Mutating a minibinder against a predicted Eubacteriales acetyltransferase

The starting design is a 67-residue minibinder with two helices joined by a long loop: SIPKEILEALEAEAKAFDEKHFDNFPFNSSSSNSGSSNSTEGRIIEIRHELMQRIRTYRRLYDEEQQ

Its target is a predicted acetyltransferase from Eubacteriales, possibly one domain of it: MEEIILVFPKEELEVRAMEFKKEFLDCGERIINGSFKLDYVDDYAEWLKIIRNNLKKETVNPKWVVSTTFFAVRKSDNKIIGIVNLRHYLNDFYKNSGHIGYSVRPSERRKGYASEILRQILEYAREKGLTEVCVVCKKENEASRKTILKNGGILSRTFKDEGEEHEAFYINTKKH

Predicted starting complex, target first:
């Protein structure tokens, strides 16, 4: 695994961001977990406005919560490897979503990047004052489940959503 | 020829779709490399994608007829 850093999306990343998004679509994956509508919105500048507005309570959509979205960028070649969103708190709208959503581009999976992204966003969460975060995965998603456990996740509850079983894990941010 | 009113109707449909769905689903809610496109979120994203592709196609054909 090569070194990655979390970077807040910027205008100059547009071409790389669209190539990142296209890889998911080319692999038949419509949903990009942690992208906060990058998979929905066609215009990158519009998407940047949304995630910038998410940073402050004054500008975030009142139905949503304050959240931070980062690309995970590999230092050696500046490739976007993944994306992660941290919700700063939960409301009823997000209670089964947890605090964190993330994805690794299909071609870069099973190289340890998912675990490193989670480790880095947990450090960020601690710096923002979150002592505990909830991370959810589908029960059948062995890779995501393993990533969460490696980062200190403790199973708290299970639930069904749209016929699929999910596991909610809690992670103590002070241990990262 | 491509009727302009068909393109305008498609664009209005896209606007109404966004007004209905954009704020009302907690998109990208979990930490999962799920391949499932059967979720409500996945279906909404797919329907929107198909609608936007139709608009792009009709827009291109309409613009070519105006040249």
């Amino acid at each position: 695994m090569e070194e990655i850093i979390l970077v807040f999306p910027k205008e100059e990343l547009e071409v790389r961001a669209m190539e990142f998004k296209k890889e998911f679509l080319d692999c038949g994956e419509r949903i990009i977990n942690g992208s906060f509508k990058l998979d929905y919105v066609d215009d990158y500048a519009e998407w940047l406005k949304i995630i910038r507005n998410n940073l402050k309570k004054e500008t975030v959509n009142p139905k949503w919560v304050v959240s931070t979205t980062f690309f995970a960028v590999r230092k050696s070649d500046n490739k976007i490897i993944g994306i992660v969103n941290l919700r700063h708190y939960l409301n009823d709208f997000y209670k089964n979503s947890g605090h964190i959503g993330y994805s690794v581009r299909p071609s870069e999976r099973r190289k340890g990047y998912a675990s490193e992204i989670l480790r880095q966003i947990l450090e960020y969460a601690r710096e923002k004052g979150l002592t505990e975060v909830c991370v959810v995965c589908k029960k059948e998603n062995e890779a995501s489940r393993k990533t969460i456990l490696k980062n200190g996740g403790i199973l708290s509850r299970t639930f069904k959503d749209e016929g699929e079983e999910h596991e909610a894990f809690y992670i103590n941010t002070k241990k990262h | 020829s491509i009727p302009k009113e068909i393109l305008e109707a498609l664009e209005a449909e896209a606007k109404a779709f966004d007004e209905k769905h954009f704020d009302n689903f907690p998109f990208n809610s979990s930490s999962s490399n799920s391949g499932s496109s059967n979720s409500t979120e996945g279906r909404i994203i797919e329907i929107r994608h198909e609608l936007m592709q139709r608009i792009r196609t009709y827009r291109r054909l309409y613009d070519e007829e105006q040249q």

Both binder helices meet target Y40, and the second also forms salt bridges with target R30 and D42. The serine-rich loop runs past target K37 and S97 to reach target Y102 and V136. However plausible they look, all structures and binding effects here are computed, not measured. Mutations are always in the binder, and each variant is made from and compared with the running best, initially the starting design.

F25V/S31K changes the loop, where F25 grazes target K37 and F93, and S31 rests on target Y102 and hydrogen bonds to the target V136 backbone. The variant ranks lower and has no reliable pose. Lysine may be too long for the space around position 31, though its effect cannot be separated from that of F25V.

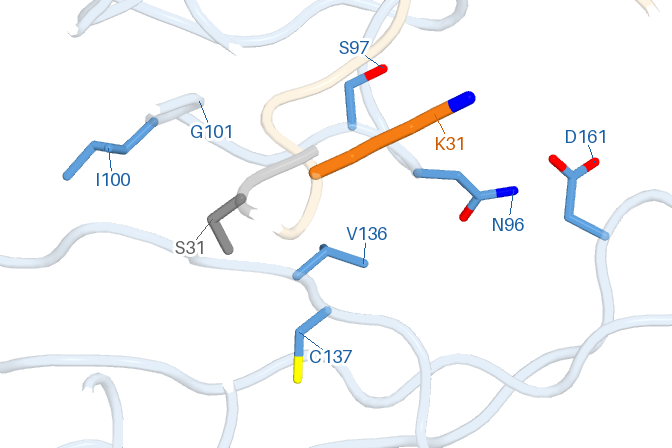
S31K laid onto the earlier design's pose near target G101 and V136, with the old side chain gray, the new one orange and target residues blue. Dashes in these pictures mark polar contacts in a single prediction; the text goes by what most predictions agree on, which may be fewer bonds.

In F27L/I45G, the original phenylalanine lies against target K37 and Y40, and the isoleucine against target D39. The pair is computed to be strongly unfavorable. The binder cannot be placed with confidence, perhaps because both mutations remove nonpolar surface from the same target patch.

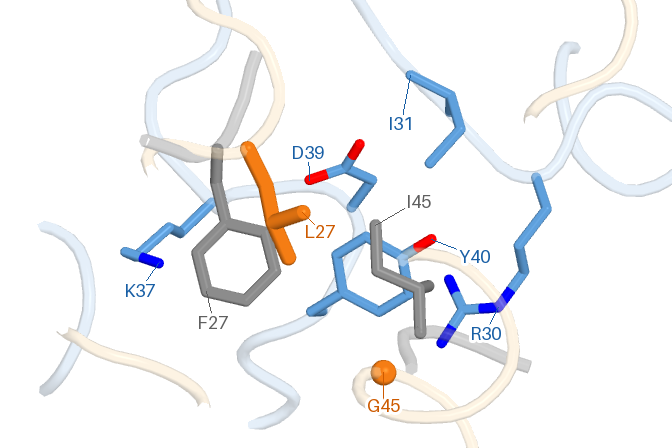
F27L and I45G beside target K37, D39 and Y40.

Next comes F22D/S37N/R48K. F22 sits among target K37, Y40, I50 and W64, S37 has no lasting contact, and R48 engages target Y40 and pairs with target D42. This combination ranks lower. With no dependable pose, the contacts cannot say why.

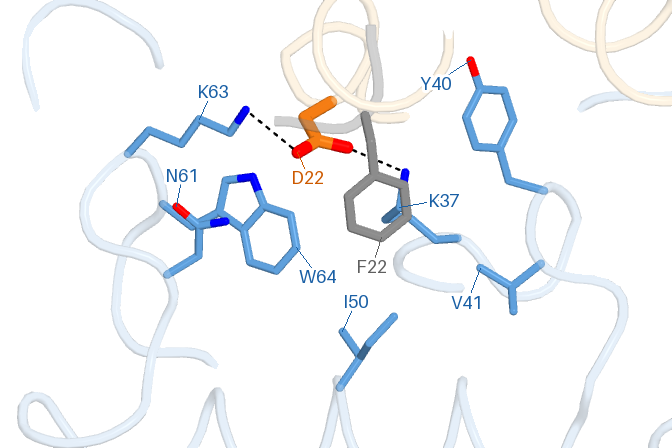
F22D among target K37, Y40, I50 and W64.

S32G/R48K repeats the lysine substitution and changes S32, which only brushes target N33, Y102, N141 and S144. It ranks higher and becomes the running best. The G32 backbone hydrogen bonds to target N33 and Y102, while binder N33 gains bonds to target V104 and N141. K48 stays against target Y40, joined by binder F17, but lacks the arginine's salt bridge and hydrogen bond. Glycine plausibly lets the loop settle closer, although neither mutation is tested alone.

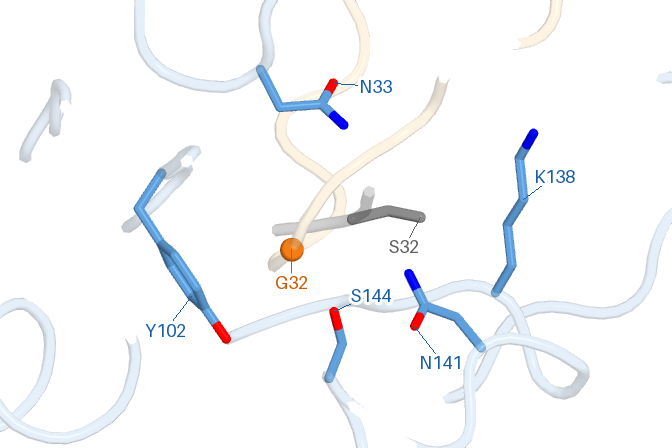
S32G near target N33, Y102, N141 and S144.

N28G/S30Y/S31A alters the neighboring positions. At this point N28 skims target N33, S30 lies loosely near target Y102, V136 and H166, and S31 contacts target Y102, V136 and S144. The set is computed to be favorable, and all three mutations carry forward. G28 pairs backbone to backbone with target G34. Y30 does the same with target Y102 and lays its ring against target S97, V136 and H166, while A31 keeps the serine's main-chain bonds. The likely benefit is a loop that fills more space while satisfying more of its backbone polar groups.

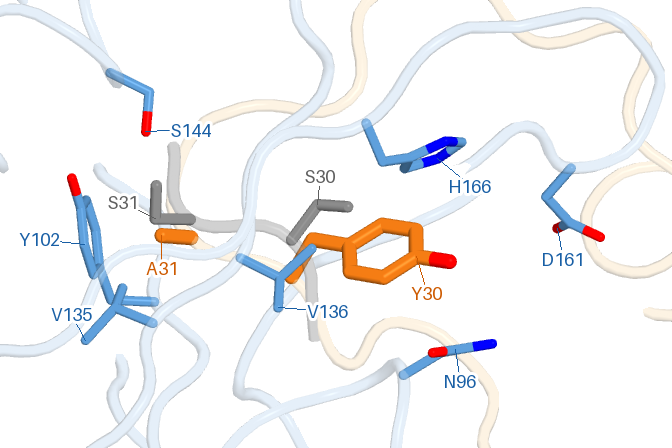
S31A and S30Y with target Y102, V136, S144 and H166.

F17Y/S39V replaces a ring resting on target Y40 and a serine in faint contact with target I31 and E162. The result ranks lower. Y17 still meets target Y40, V39 finds no stable partner, and binder T40 loses its backbone bond to target E162. A branched valine may disturb the start of the second helix.

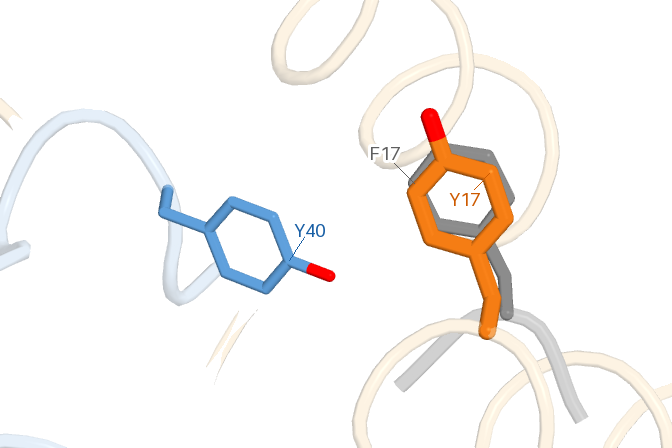
F17Y next to target Y40.

K20F/F22D/S29G changes K20, which has no persistent contact, F22 in its largely nonpolar site by target W64, and S29, which hydrogen bonds to target N33, R87 and S97. Together they are computed to be unfavorable. F20 remains unengaged, D22 forms a salt bridge with target K37, and G29 keeps only the bond to target R87. Binder D23 and N24 lose bonds to target N61, K63 and W64. The losses around either position 22 or position 29 could be responsible.

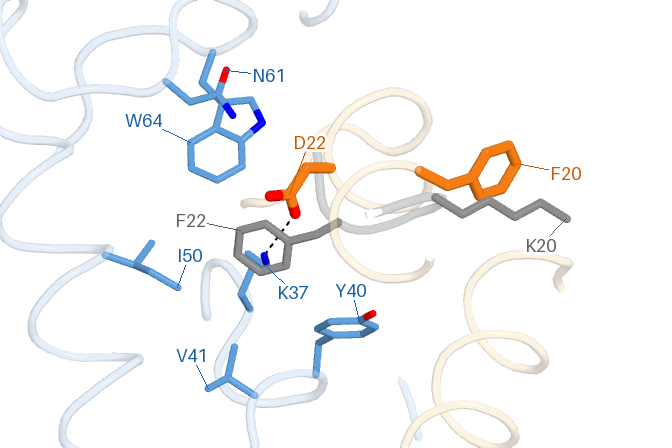
F22D and K20F, with target K37, Y40, N61 and W64.

G28Y/Y30Q/T40I acts on the glycine bonded to target G34, the tyrosine against target V136 and H166, and a threonine bonded to target E162. It ranks below the running best. Y28 retains its backbone bond and Q30 hydrogen bonds to target H166, but binder positions 29 and 30 lose their bonds to target N33. I40 trades a side-chain hydrogen bond for packing. The loop probably fits less closely, with no single mutation clearly at fault.

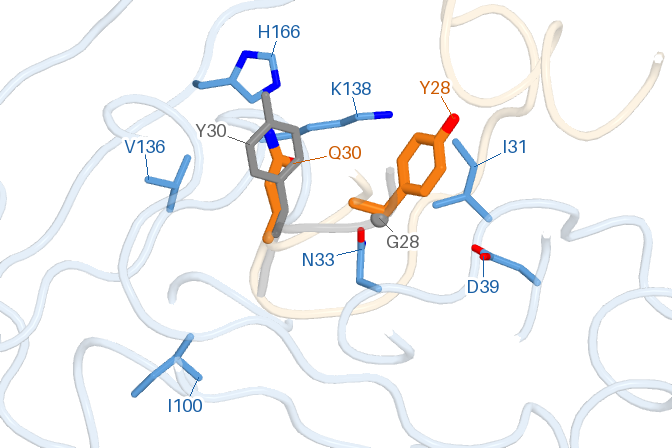
Y30Q and G28Y near target N33, V136 and H166.

In F27M/A31S/K48D, the outgoing F27 and K48 both touch target Y40, and A31 sits on target Y102. The variant ranks far lower, and its pose is uncertain. Serine was accommodated at position 31 earlier, so suspicion falls on the lost aromatic ring and on an aspartate placed near acidic target D42.

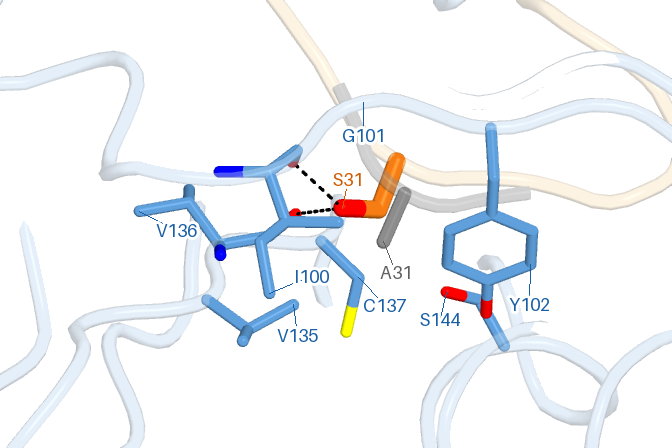
A31S among target Y102, V136 and S144.

D23Y/R56E removes an aspartate bonded to target N61 and W64 and reverses the charge of the arginine paired with target D42. The ranking hardly moves, and neither mutation is kept. Y23 still holds target W64, E56 disengages, and binder H49 picks up a hydrogen bond to target D42, which may offset the missing salt bridge.

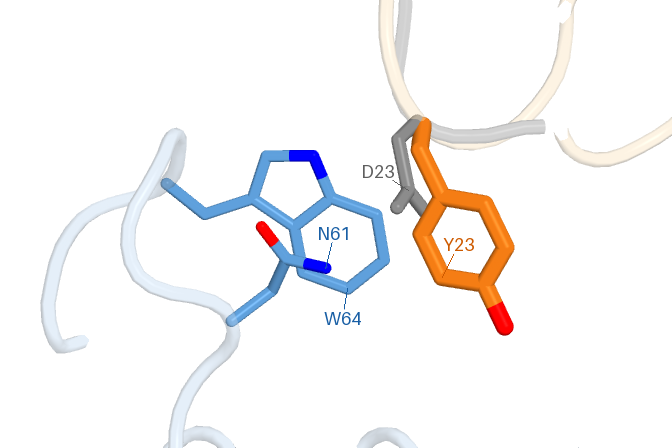
D23Y beside target N61 and W64.

N33R/K48D changes binder N33, which hydrogen bonds to target V104, R109 and N141, along with the lysine on target Y40. This pair is computed to be highly unfavorable and yields no trustworthy pose. Repulsion is plausible at both sites, since arginine would approach target R109 and aspartate would approach target D42.

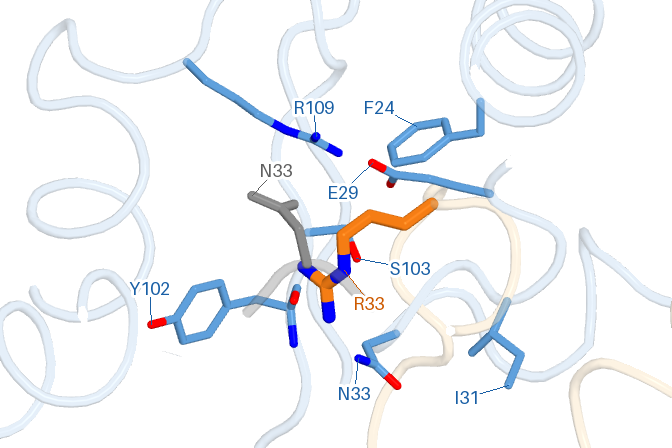
N33R laid onto the earlier design's pose, near target E29, S103 and R109.

With S37F/M52S/R56H, the residues replaced are a serine grazing target I31, and a methionine and an arginine that both contact target D42. It ranks about level, leaving the running best unchanged. F37 leans on target K138, S52 hydrogen bonds to target D42, and H56 has no regular partner. The gains and losses may simply cancel.

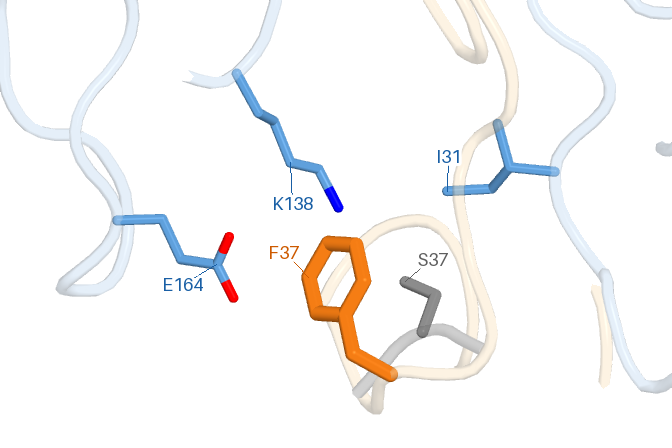
S37F with target I31, K138 and E164.

F17L/I44V shrinks two side chains by target Y40, which F17 contacts firmly and I44 only lightly. The computed effect is roughly neutral, and the variant is set aside. V44 now presses on that tyrosine while L17 scarcely reaches it, suggesting that the helices can trade off this packing.

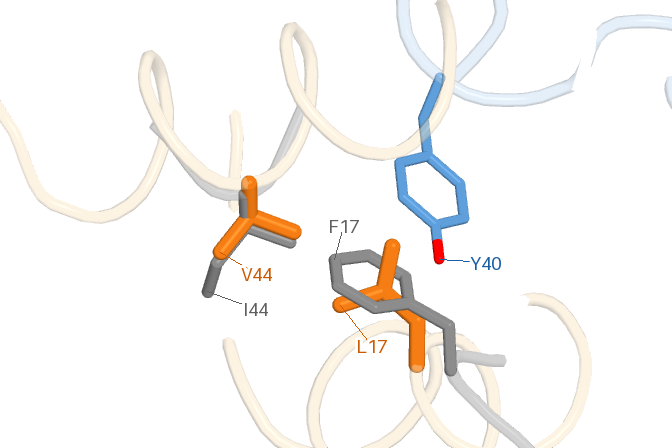
I44V and F17L around target Y40.

D18I/N33W/H49N replaces the aspartate bonded to target Y40, the asparagine bonded to target V104 and R109, and a histidine just touching target L25. It ranks lower. I18 stays on target Y40, although binder F17 no longer packs there, and N49 remains peripheral. W33 engages target E29 and N141 but gives up the bonds to target V104 and R109, so a small polar side chain may suit this site better.

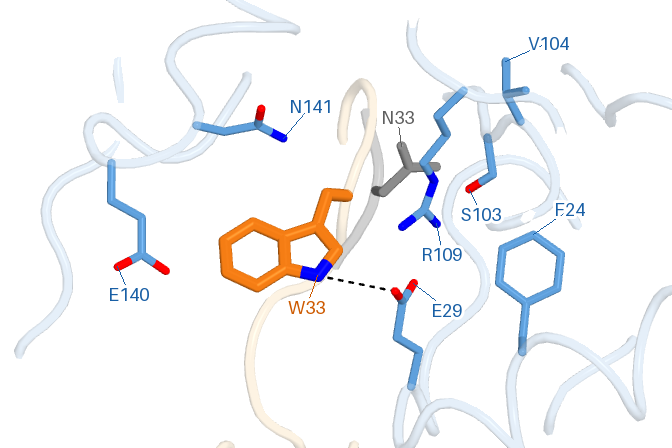
N33W near target E29, V104, R109 and N141.

K20F/F22D/G35S revisits the unengaged K20 and the F22 packed by target W64, and also changes a glycine that skims target G28 and E29. This variant ranks higher and becomes the running best. D22 again pairs with target K37 and rests on target W64, binder D23 and N24 again lose their hydrogen bonds, and neither F20 nor S35 holds a contact. The earlier K20F/F22D/S29G differs only at positions 29 and 35, so keeping S29, adding S35 or both accounts for the reversal. The contacts reveal no direct role for S35.

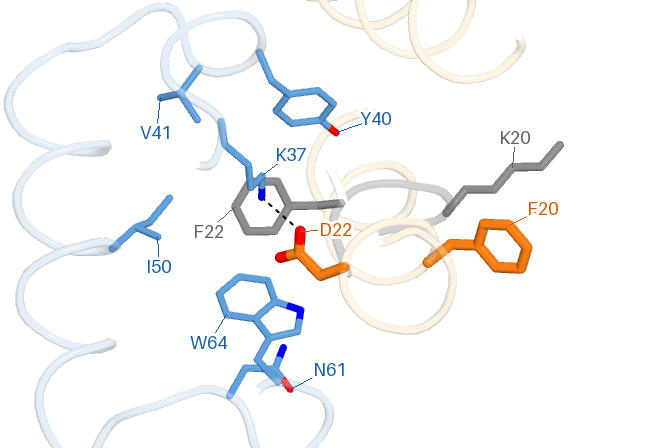
F22D and K20F, with target K37, V41, I50 and W64.

S35Y/E46R enlarges that free serine and replaces the glutamate lying against target R30. The change is computed to be unfavorable. Y35 makes only glancing contacts near target E29 and R109, while R46 puts a positive charge beside target R30, a likely source of repulsion.

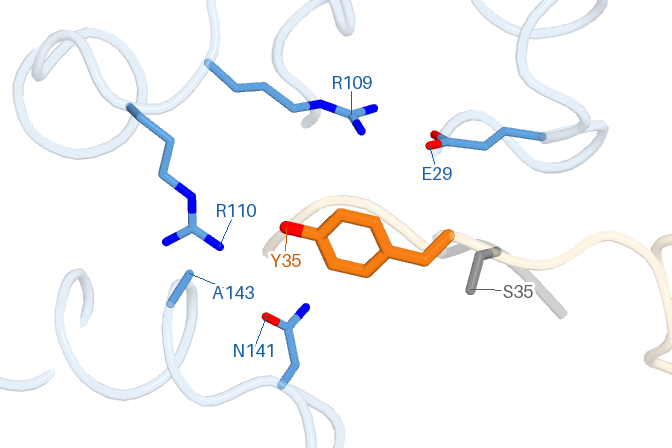
S35Y near target E29, R109, N141 and A143.

D23E/S34T/E46L changes residues resting on target K63, I31 and R30, respectively. It ranks lower. T34 adds a hydrogen bond to target K138 and L46 stays on target R30, but E23 loosens, and binder F27 and M52 lose their packing on target Y40 and D42. Those losses, or the removal of an acid near target R30, may outweigh the new bond.

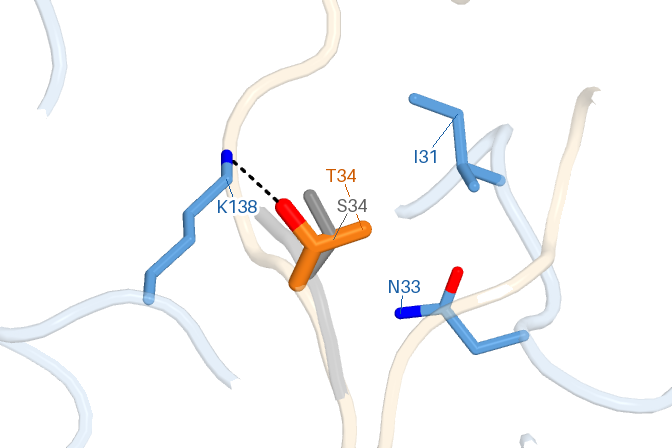
S34T beside target I31, N33 and K138.

The overall best design carries K20F/F22D/N28G/S30Y/S31A/S32G/G35S/R48K, ranks far higher than the start and has a confidently predicted interface: SIPKEILEALEAEAKAFDEFHDDNFPFGSYAGNSSSSNSTEGRIIEIKHELMQRIRTYRRLYDEEQQ

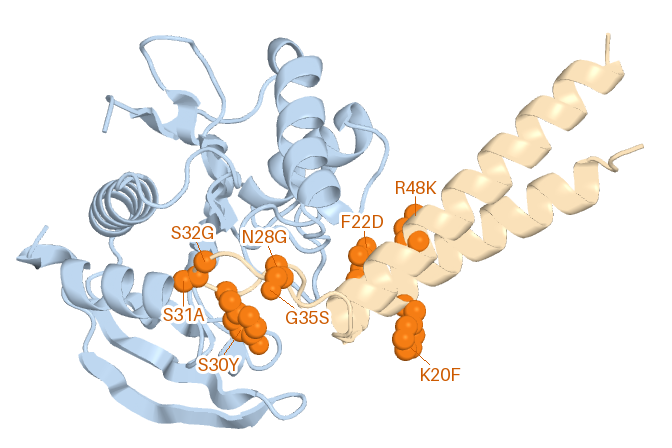
The whole final complex, with the target pale blue, the binder pale orange and side chains that differ from the start as orange spheres.

Against this target, the predictions favor a binder loop at positions 28 to 33 whose backbone hydrogen bonds to target G34, Y102 and V136. The preferred pattern is glycine at 28 and 32, serine at 29 to reach target S97, tyrosine at 30 over target V136 and H166, a small residue at 31, and asparagine at 33 for target V104 and R109. Around target K37 and Y40, they favor packing from binder F27, I45 and K48, and accept an aspartate at 22 paired with target K37. Binder E46 suits target R30, whereas the salt bridge from binder R56 appears replaceable.

The predictions disfavor variants with bulky or positive residues at binder positions 31 and 33, an acid at 48, arginine or leucine at 46, or no aromatic ring at 27. Because every mutation came with others, these preferences remain inferences from combinations.